Target, the electron transfer subunit of bacterial dihydroorotate dehydrogenase B (NAD(+)): MNHLRAPVLSNIEVMPGVHLMRLEAPGIAKEARPGQFVMVHCGGDTFLPRPLSVHRVEGDRVALLFSIVGKGTLWLSQTKKGETLDMFGPLGNGFTINPESRNLLLVAGGMGIAPLYFLAEKAASQGKKVTLIHGARTRDALLPVSLPQEYYEKGLPPAGVNVVTATEDGSEGFKGLATQLIPHYLKGIDQVSACGPVAMYKSMAKMPELKDKDVQLSLEIMMGCGVGVCYGCTIKTKKGLKQVCKDGPVFGMKEIIL

Starting nanobody: EVKLVESGGGLVQPGGSLRLSCAASGSTFLLALMGWYRQTPGKQRDLVADIRVTGKINYGDSVKGRFTISRDNTKNTVYLQMNSLKPEDTAVYYCYGRYAFEAPYWGQGTQVTVSS

Here is the predicted structure of the unmutated complex.
Amino acid sequence: MNHLRAPVLSNIEVMPGVHLMRLEAPGIAKEARPGQFVMVHCGGDTFLPRPLSVHRVEGDRVALLFSIVGKGTLWLSQTKKGETLDMFGPLGNGFTINPESRNLLLVAGGMGIAPLYFLAEKAASQGKKVTLIHGARTRDALLPVSLPQEYYEKGLPPAGVNVVTATEDGSEGFKGLATQLIPHYLKGIDQVSACGPVAMYKSMAKMPELKDKDVQLSLEIMMGCGVGVCYGCTIKTKKGLKQVCKDGPVFGMKEIIL
Amino acid sequence: EVKLVESGGGLVQPGGSLRLSCAASGSTFLLALMGWYRQTPGKQRDLVADIRVTGKINYGDSVKGRFTISRDNTKNTVYLQMNSLKPEDTAVYYCYGRYAFEAPYWGQGTQVTVSS
């Protein structure tokens, strides 16, 4: 675990209420794996730190993709290039990529695209074939796949990643839920990784097509300490109570009581 | 659950002013976007103005320069100052708001009538 004051390299609103922030954070960049998070101090000493998924690593740089939901994330959205952030991590148990897997299916609902983008890039850099399903209620809630190069130095999608979109209202891509696309893309898939709302997970848990697949889910739970001492992130599993910040955030789908 | 409650509508003479407000209740989370649409009978809702939680503003063409939208994040409230009102501004004004990645919440609407 690294504790540092990270210079802000950029902080851009990429869609209403969603910011892409790039930071100089070499200790975290060196150790971070997809599905891990950092704790970021947002404002004065009296505010609790905010858990933010690692979105990208590039050299000594870390990118965070976050939505504004309260005073802490609003403060964070207003930080400027050249300012520093007090943060620590990487934390948590991330997604696994089995060395023998060749084909991965990633399912992102809403902000779940944040950690899954990192997983997609990492898996593709290892020569894996990656399909990323990105679901939202409408097109305005999809992370734009062709953001300007200065935001993602190499652009979207990364080489070797096939991005497929679903919108509930049909405004872009498939009309419907991202989970409805899963059976279409499961042929030859070795691993499935998902991040999104609980309803998405409940739907996936009922899908017979996923019964024999290795499926990992990343859970989003409010955290106080980030290191497993405050018990603010406790969940129920088939093996008893677990702490998302210590034992997760990534769990096997069959392990979680949904 | 978020509820949006509008106030400030009414009857006003041409050239007059009104101030609408809309408070979001039922959650302490900030809405990523808040704004106003208006609708005359038989027509679709048209954007009047919206304002992001960051303060970035977008106006519809027909109200630009006459209307001013503002937002108080400490109260999760949006305001619409309407100046130089015209009979064409007569409509039901709907507050809306949404979180990132979610469908909007809508208020019940408040009538604005501009007539002699």

The site on the target includes the strand and loop running from E13 to H19, the stretch from I68 into the helix carrying L74, and a patch around G110, M111, R137 and A141. All three of the binder's CDR loops reach it. Residues are numbered sequentially along each chain, without an antibody numbering scheme. Every structure and binding effect here is computed rather than measured.

## Mutant 1: R52Y

How does R52Y bind compared with the starting design? It is predicted to bind far more weakly. In CDR2, the binder's R52 lies against the target's E13 and P16 and forms a salt bridge with E13. Tyrosine has no positive charge to offer, which probably explains the loss, though the mutant yields no reliable structure to inspect.

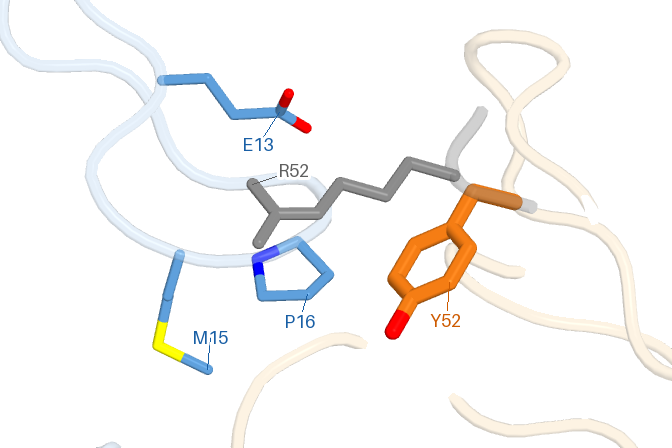
R52Y near the target's E13, M15 and P16, with the old side chain gray, the new one orange and target residues blue. Throughout, dashed lines are the polar contacts of just the one model drawn; the text follows the consensus of the predictions, so the two can differ.

## Mutant 2: E102D

Would E102D hurt binding? No, it is predicted to have no real effect. The binder's E102, in CDR3, only grazes the target's R137, whereas the shorter aspartate forms a salt bridge with it. Meanwhile, framework residue N73 loses contact with the target's L74. The two changes may cancel, and E102 stays.

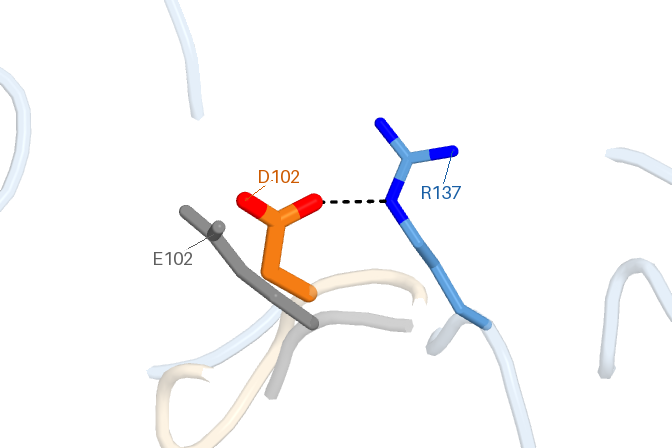
E102D beside the target's R137.

## Mutant 3: A103G

Should A103G go into affinity maturation? Yes, it is predicted to boost binding, and this mutant becomes the current lead. The contacts do not explain why. In CDR3, alanine rests on the target's R137, while glycine only brushes R137 and T138, and the binder's L30 and N73 both lose touch with the target's L74. Glycine may let the loop adopt a more comfortable backbone shape.

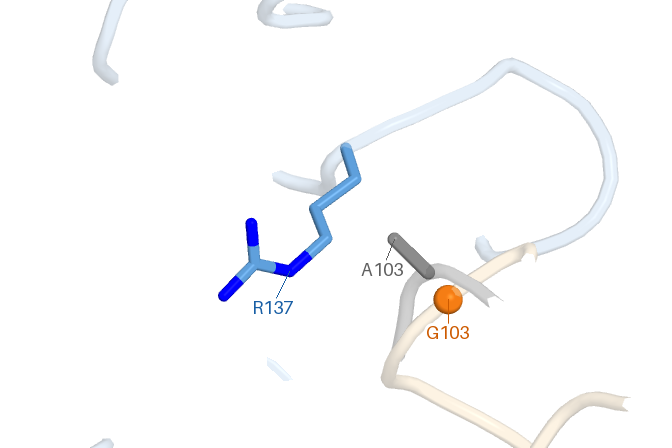
A103G beside the target's R137.

## Mutant 4: V53S/R98K

How does V53S/R98K compare with the current lead? Its predicted binding is much weaker, and it cannot be placed on the target with confidence. The binder's V53, in CDR2, makes a nonpolar contact with the target's I68, for which serine is poorly suited. R98, in CDR3, only skims the target's T138, D140 and A141, and lysine keeps its charge. V53S is thus the likelier cause, but neither mutation is tested alone.

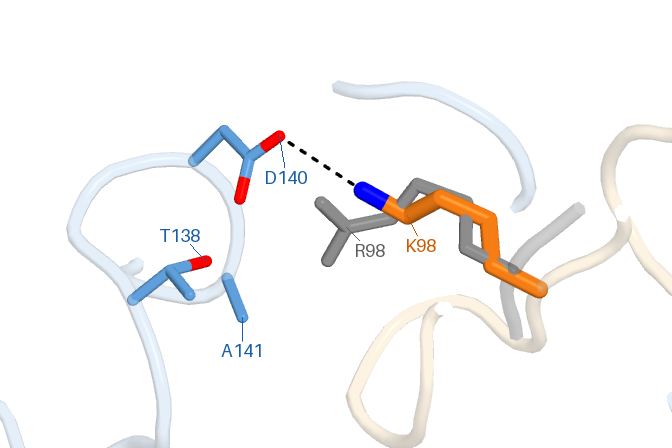
R98K near the target's T138, D140 and A141.

## Mutant 5: F29W/F101Q

Would F29W/F101Q hurt binding? Yes, it is predicted to hurt badly. In CDR3, the binder's F101 nestles among the target's M15, V18, G110, M111 and A141. Glutamine gives up M15 and V18, though it hydrogen bonds to the A141 backbone. In CDR1, tryptophan keeps F29's contact with the target's V69 but loses G70.

New contacts from the binder's L30 to the target's L74, and from A100 to the target's G17, do not compensate. Removing an aromatic ring from a nonpolar patch is plausibly the main cost, although F29W may contribute.

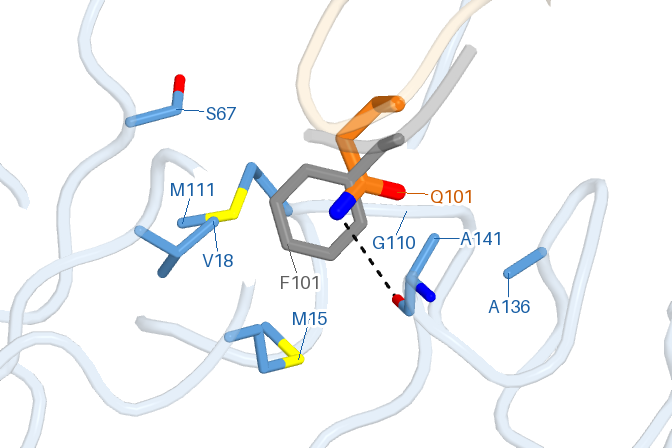
F101Q among the target's M15, V18, S67, G110, M111, A136 and A141.

## Mutant 6: L33D

Should L33D be carried forward? No, it is predicted to undermine binding severely. The binder's L33, in CDR1, sits against the target's P16. Aspartate would put a charge beside that nonpolar ring, probably at the cost of shedding water. No dependable bound structure emerges to confirm this.

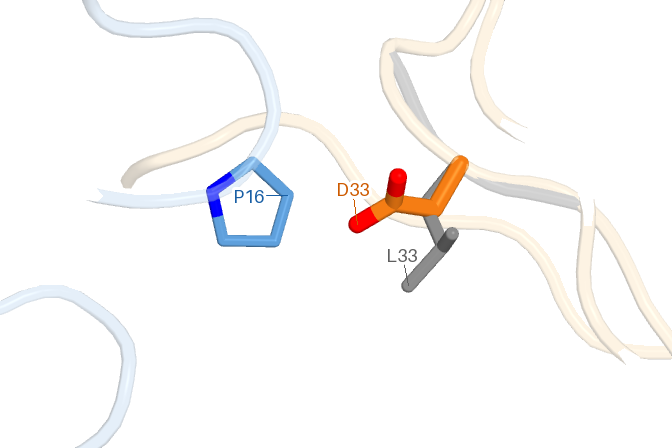
L33D beside the target's P16, with the mutant laid onto the earlier design's pose.

## Mutant 7: A100G/P104D

How well does A100G/P104D bind relative to the current lead? Far more weakly in the prediction, with no clear binding position. Both CDR3 residues make only light contact: A100 with the target's M15 through V18, S67 and A141, and P104 with its T138. Adding a glycine and removing a proline may loosen the loop that presents F101, but the two effects cannot be separated.

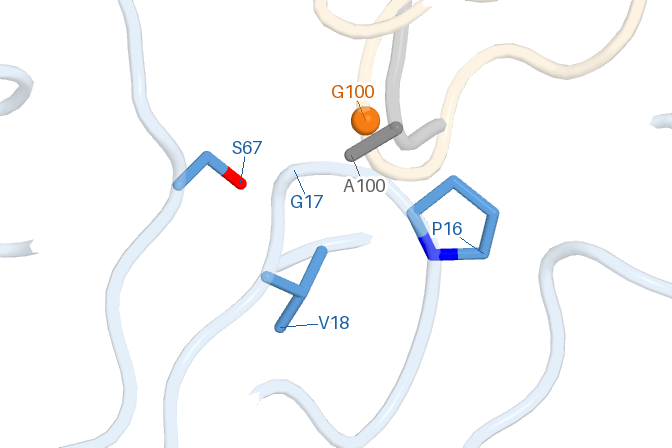
A100G near the target's P16, G17, V18 and S67.

## Mutant 8: F29R/L33V

Would F29R/L33V hurt binding? No, it is expected to help, and the pair joins A103G in the current lead. Both mutations lie in CDR1. F29 leans on the target's V69 and G70, whereas arginine merely brushes V69. Valine preserves L33's nonpolar contact with the target's P16. These contacts do not account for the gain, and neither mutation can be credited alone, but an aromatic ring at position 29 appears dispensable.

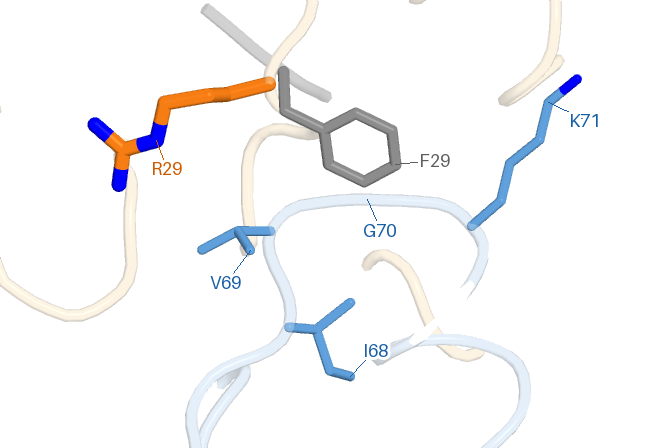
F29R near the target's I68, V69, G70 and K71.

## Mutant 9: R52M/A100M

Should R52M/A100M be kept? No, predicted binding falls sharply and the complex becomes uncertain. Methionine at binder position 52 cannot form arginine's salt bridge with the target's E13. At position 100, it puts a long side chain where alanine just grazes the target's M15 through V18, so crowding is possible. Either mutation could be responsible.

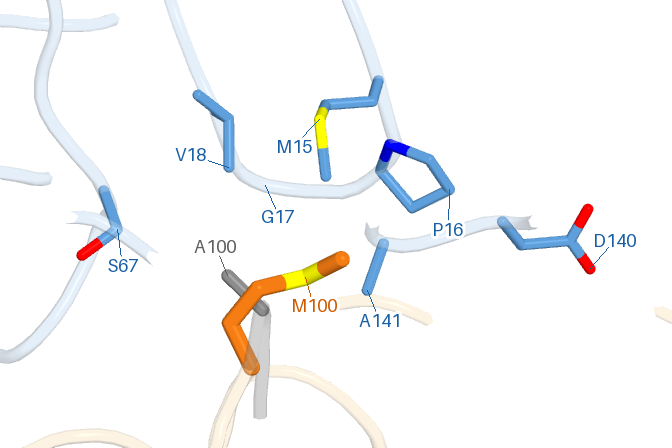
A100M near the target's M15, P16, G17, V18, S67, D140 and A141.

## Mutant 10: G103Q

How does G103Q compare with the current lead? It is modelled as binding much more weakly. In the lead as it now stands, the backbone of the binder's G103 hydrogen bonds to the target's R137. Glutamine lies against R137 without that bond, as alanine did in the starting design. A side chain here may keep the backbone from approaching properly.

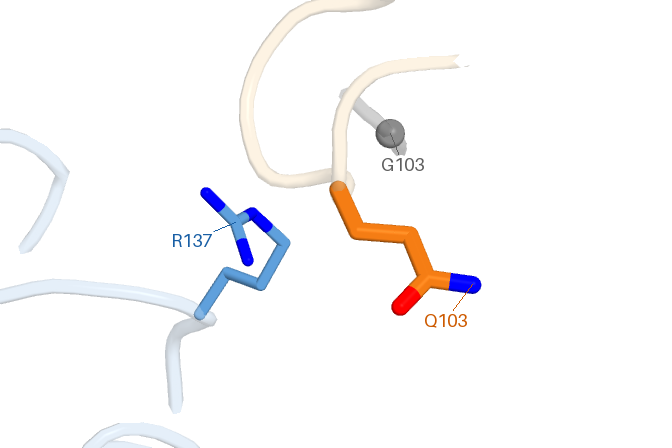
G103Q beside the target's R137.

## Mutant 11: R52M

Would R52M on its own hurt binding? Yes, it is predicted to hurt greatly. Methionine still touches the target's P16 but loses both the contact and the salt bridge with E13. This mutation alone could therefore account for the result of mutant 9, leaving the effect of A100M unknown. Together with R52Y, it suggests that bulk cannot replace arginine's charge pairing.

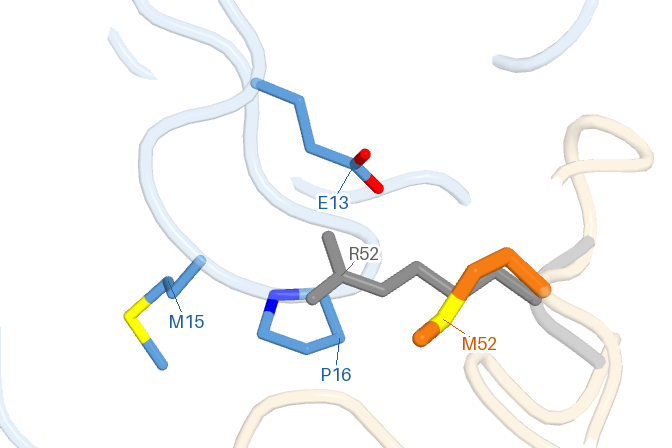
R52M near the target's E13, M15 and P16.

## Mutant 12: L30V/R52K

Should L30V/R52K advance? No, it is predicted to weaken binding substantially, and its placement is unresolved. In CDR1, the binder's L30 makes a backbone-to-backbone hydrogen bond with the target's V69 and covers V69, G70 and L74. Shorter valine may cover less. Lysine keeps the charge at position 52 but lacks arginine's reach and its forked end for pairing with the target's E13. Because the mutations come together, this does not prove that lysine is inadequate.

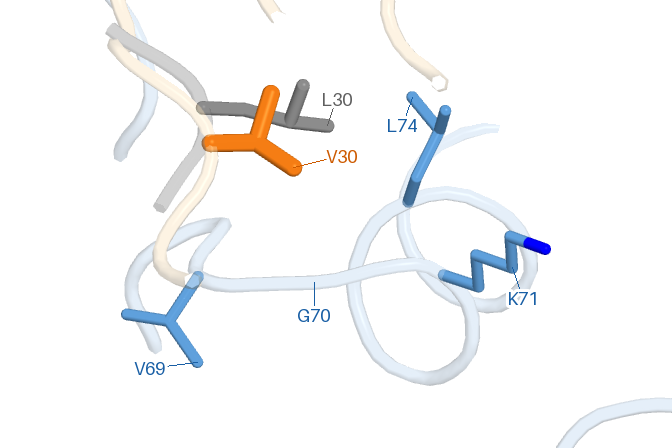
L30V near the target's V69, G70, K71 and L74.

## Mutant 13: A100S/G103P

How does A100S/G103P bind compared with the current lead? Its computed binding is far weaker. The binder's S100 gains a hydrogen bond to the backbone of the target's P16. Proline at 103, however, touches the target's R137 without glycine's hydrogen bond, and the binder's L30 no longer rests against V69. Rigid proline may distort CDR3, which would fit glycine's advantage over alanine and glutamine, though A100S could share the cost.

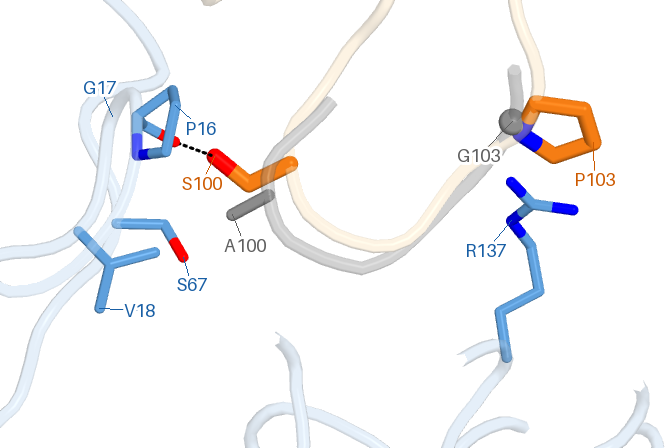
A100S/G103P near the target's P16, G17, V18, S67 and R137.

## Mutant 14: L30Y

Would L30Y hurt binding? No, it is predicted to help, and the mutant becomes the current lead. Tyrosine retains the binder's backbone hydrogen bond with the target's V69 and its contacts with V69, G70 and L74, while also reaching K71. The broad ring probably covers more of this surface where the loop enters the helix.

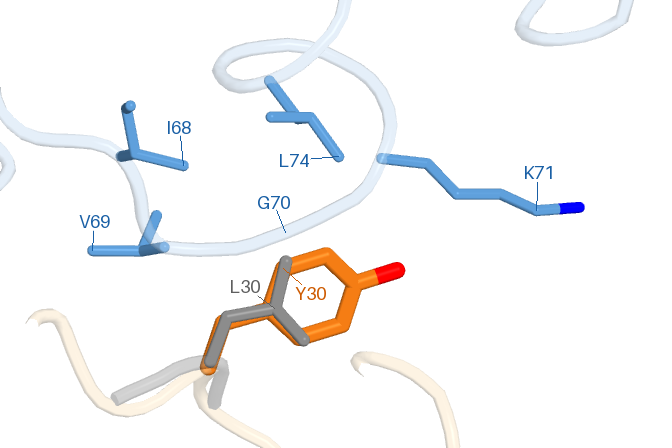
L30Y near the target's I68, V69, G70, K71 and L74.

## What this target wants

The best design carries F29R/L30Y/L33V/A103G. It is predicted to bind far better than the starting design, with a confidently modelled interface.

Final sequence: EVKLVESGGGLVQPGGSLRLSCAASGSTRYLAVMGWYRQTPGKQRDLVADIRVTGKINYGDSVKGRFTISRDNTKNTVYLQMNSLKPEDTAVYYCYGRYAFEGPYWGQGTQVTVSS

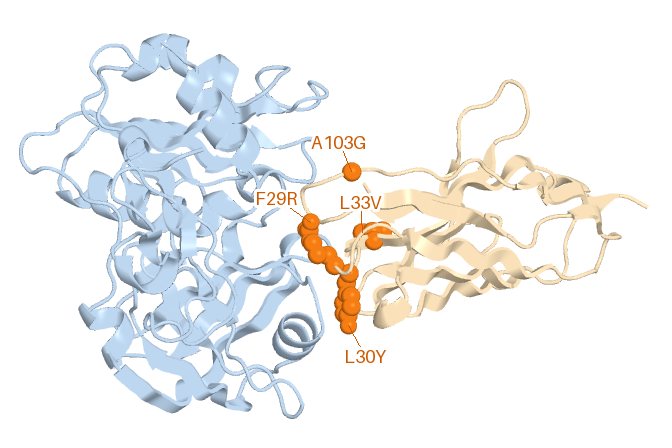
The final complex, with the target pale blue, the binder pale orange and side chains that differ from the start as orange spheres.

The predictions favor arginine at binder position 52 to pair with the target's E13, and glycine at 103 so that the backbone can bond to R137. At 30 they favor tyrosine, spanning the target's V69 through K71 and L74. Nonpolar contacts complete the interface: the binder's V33 on P16, V53 on I68, and F101 among M15, V18, G110, M111 and A141. Position 29 tolerates arginine, and 102 accepts either acidic residue.

They argue against an uncharged residue at 52, aspartate at 33 and a side chain at 103. Polar replacements at 53 and 101 and changes to A100 also look risky, though that evidence comes only from double mutants. A new hydrogen bond or salt bridge does not by itself guarantee better predicted binding.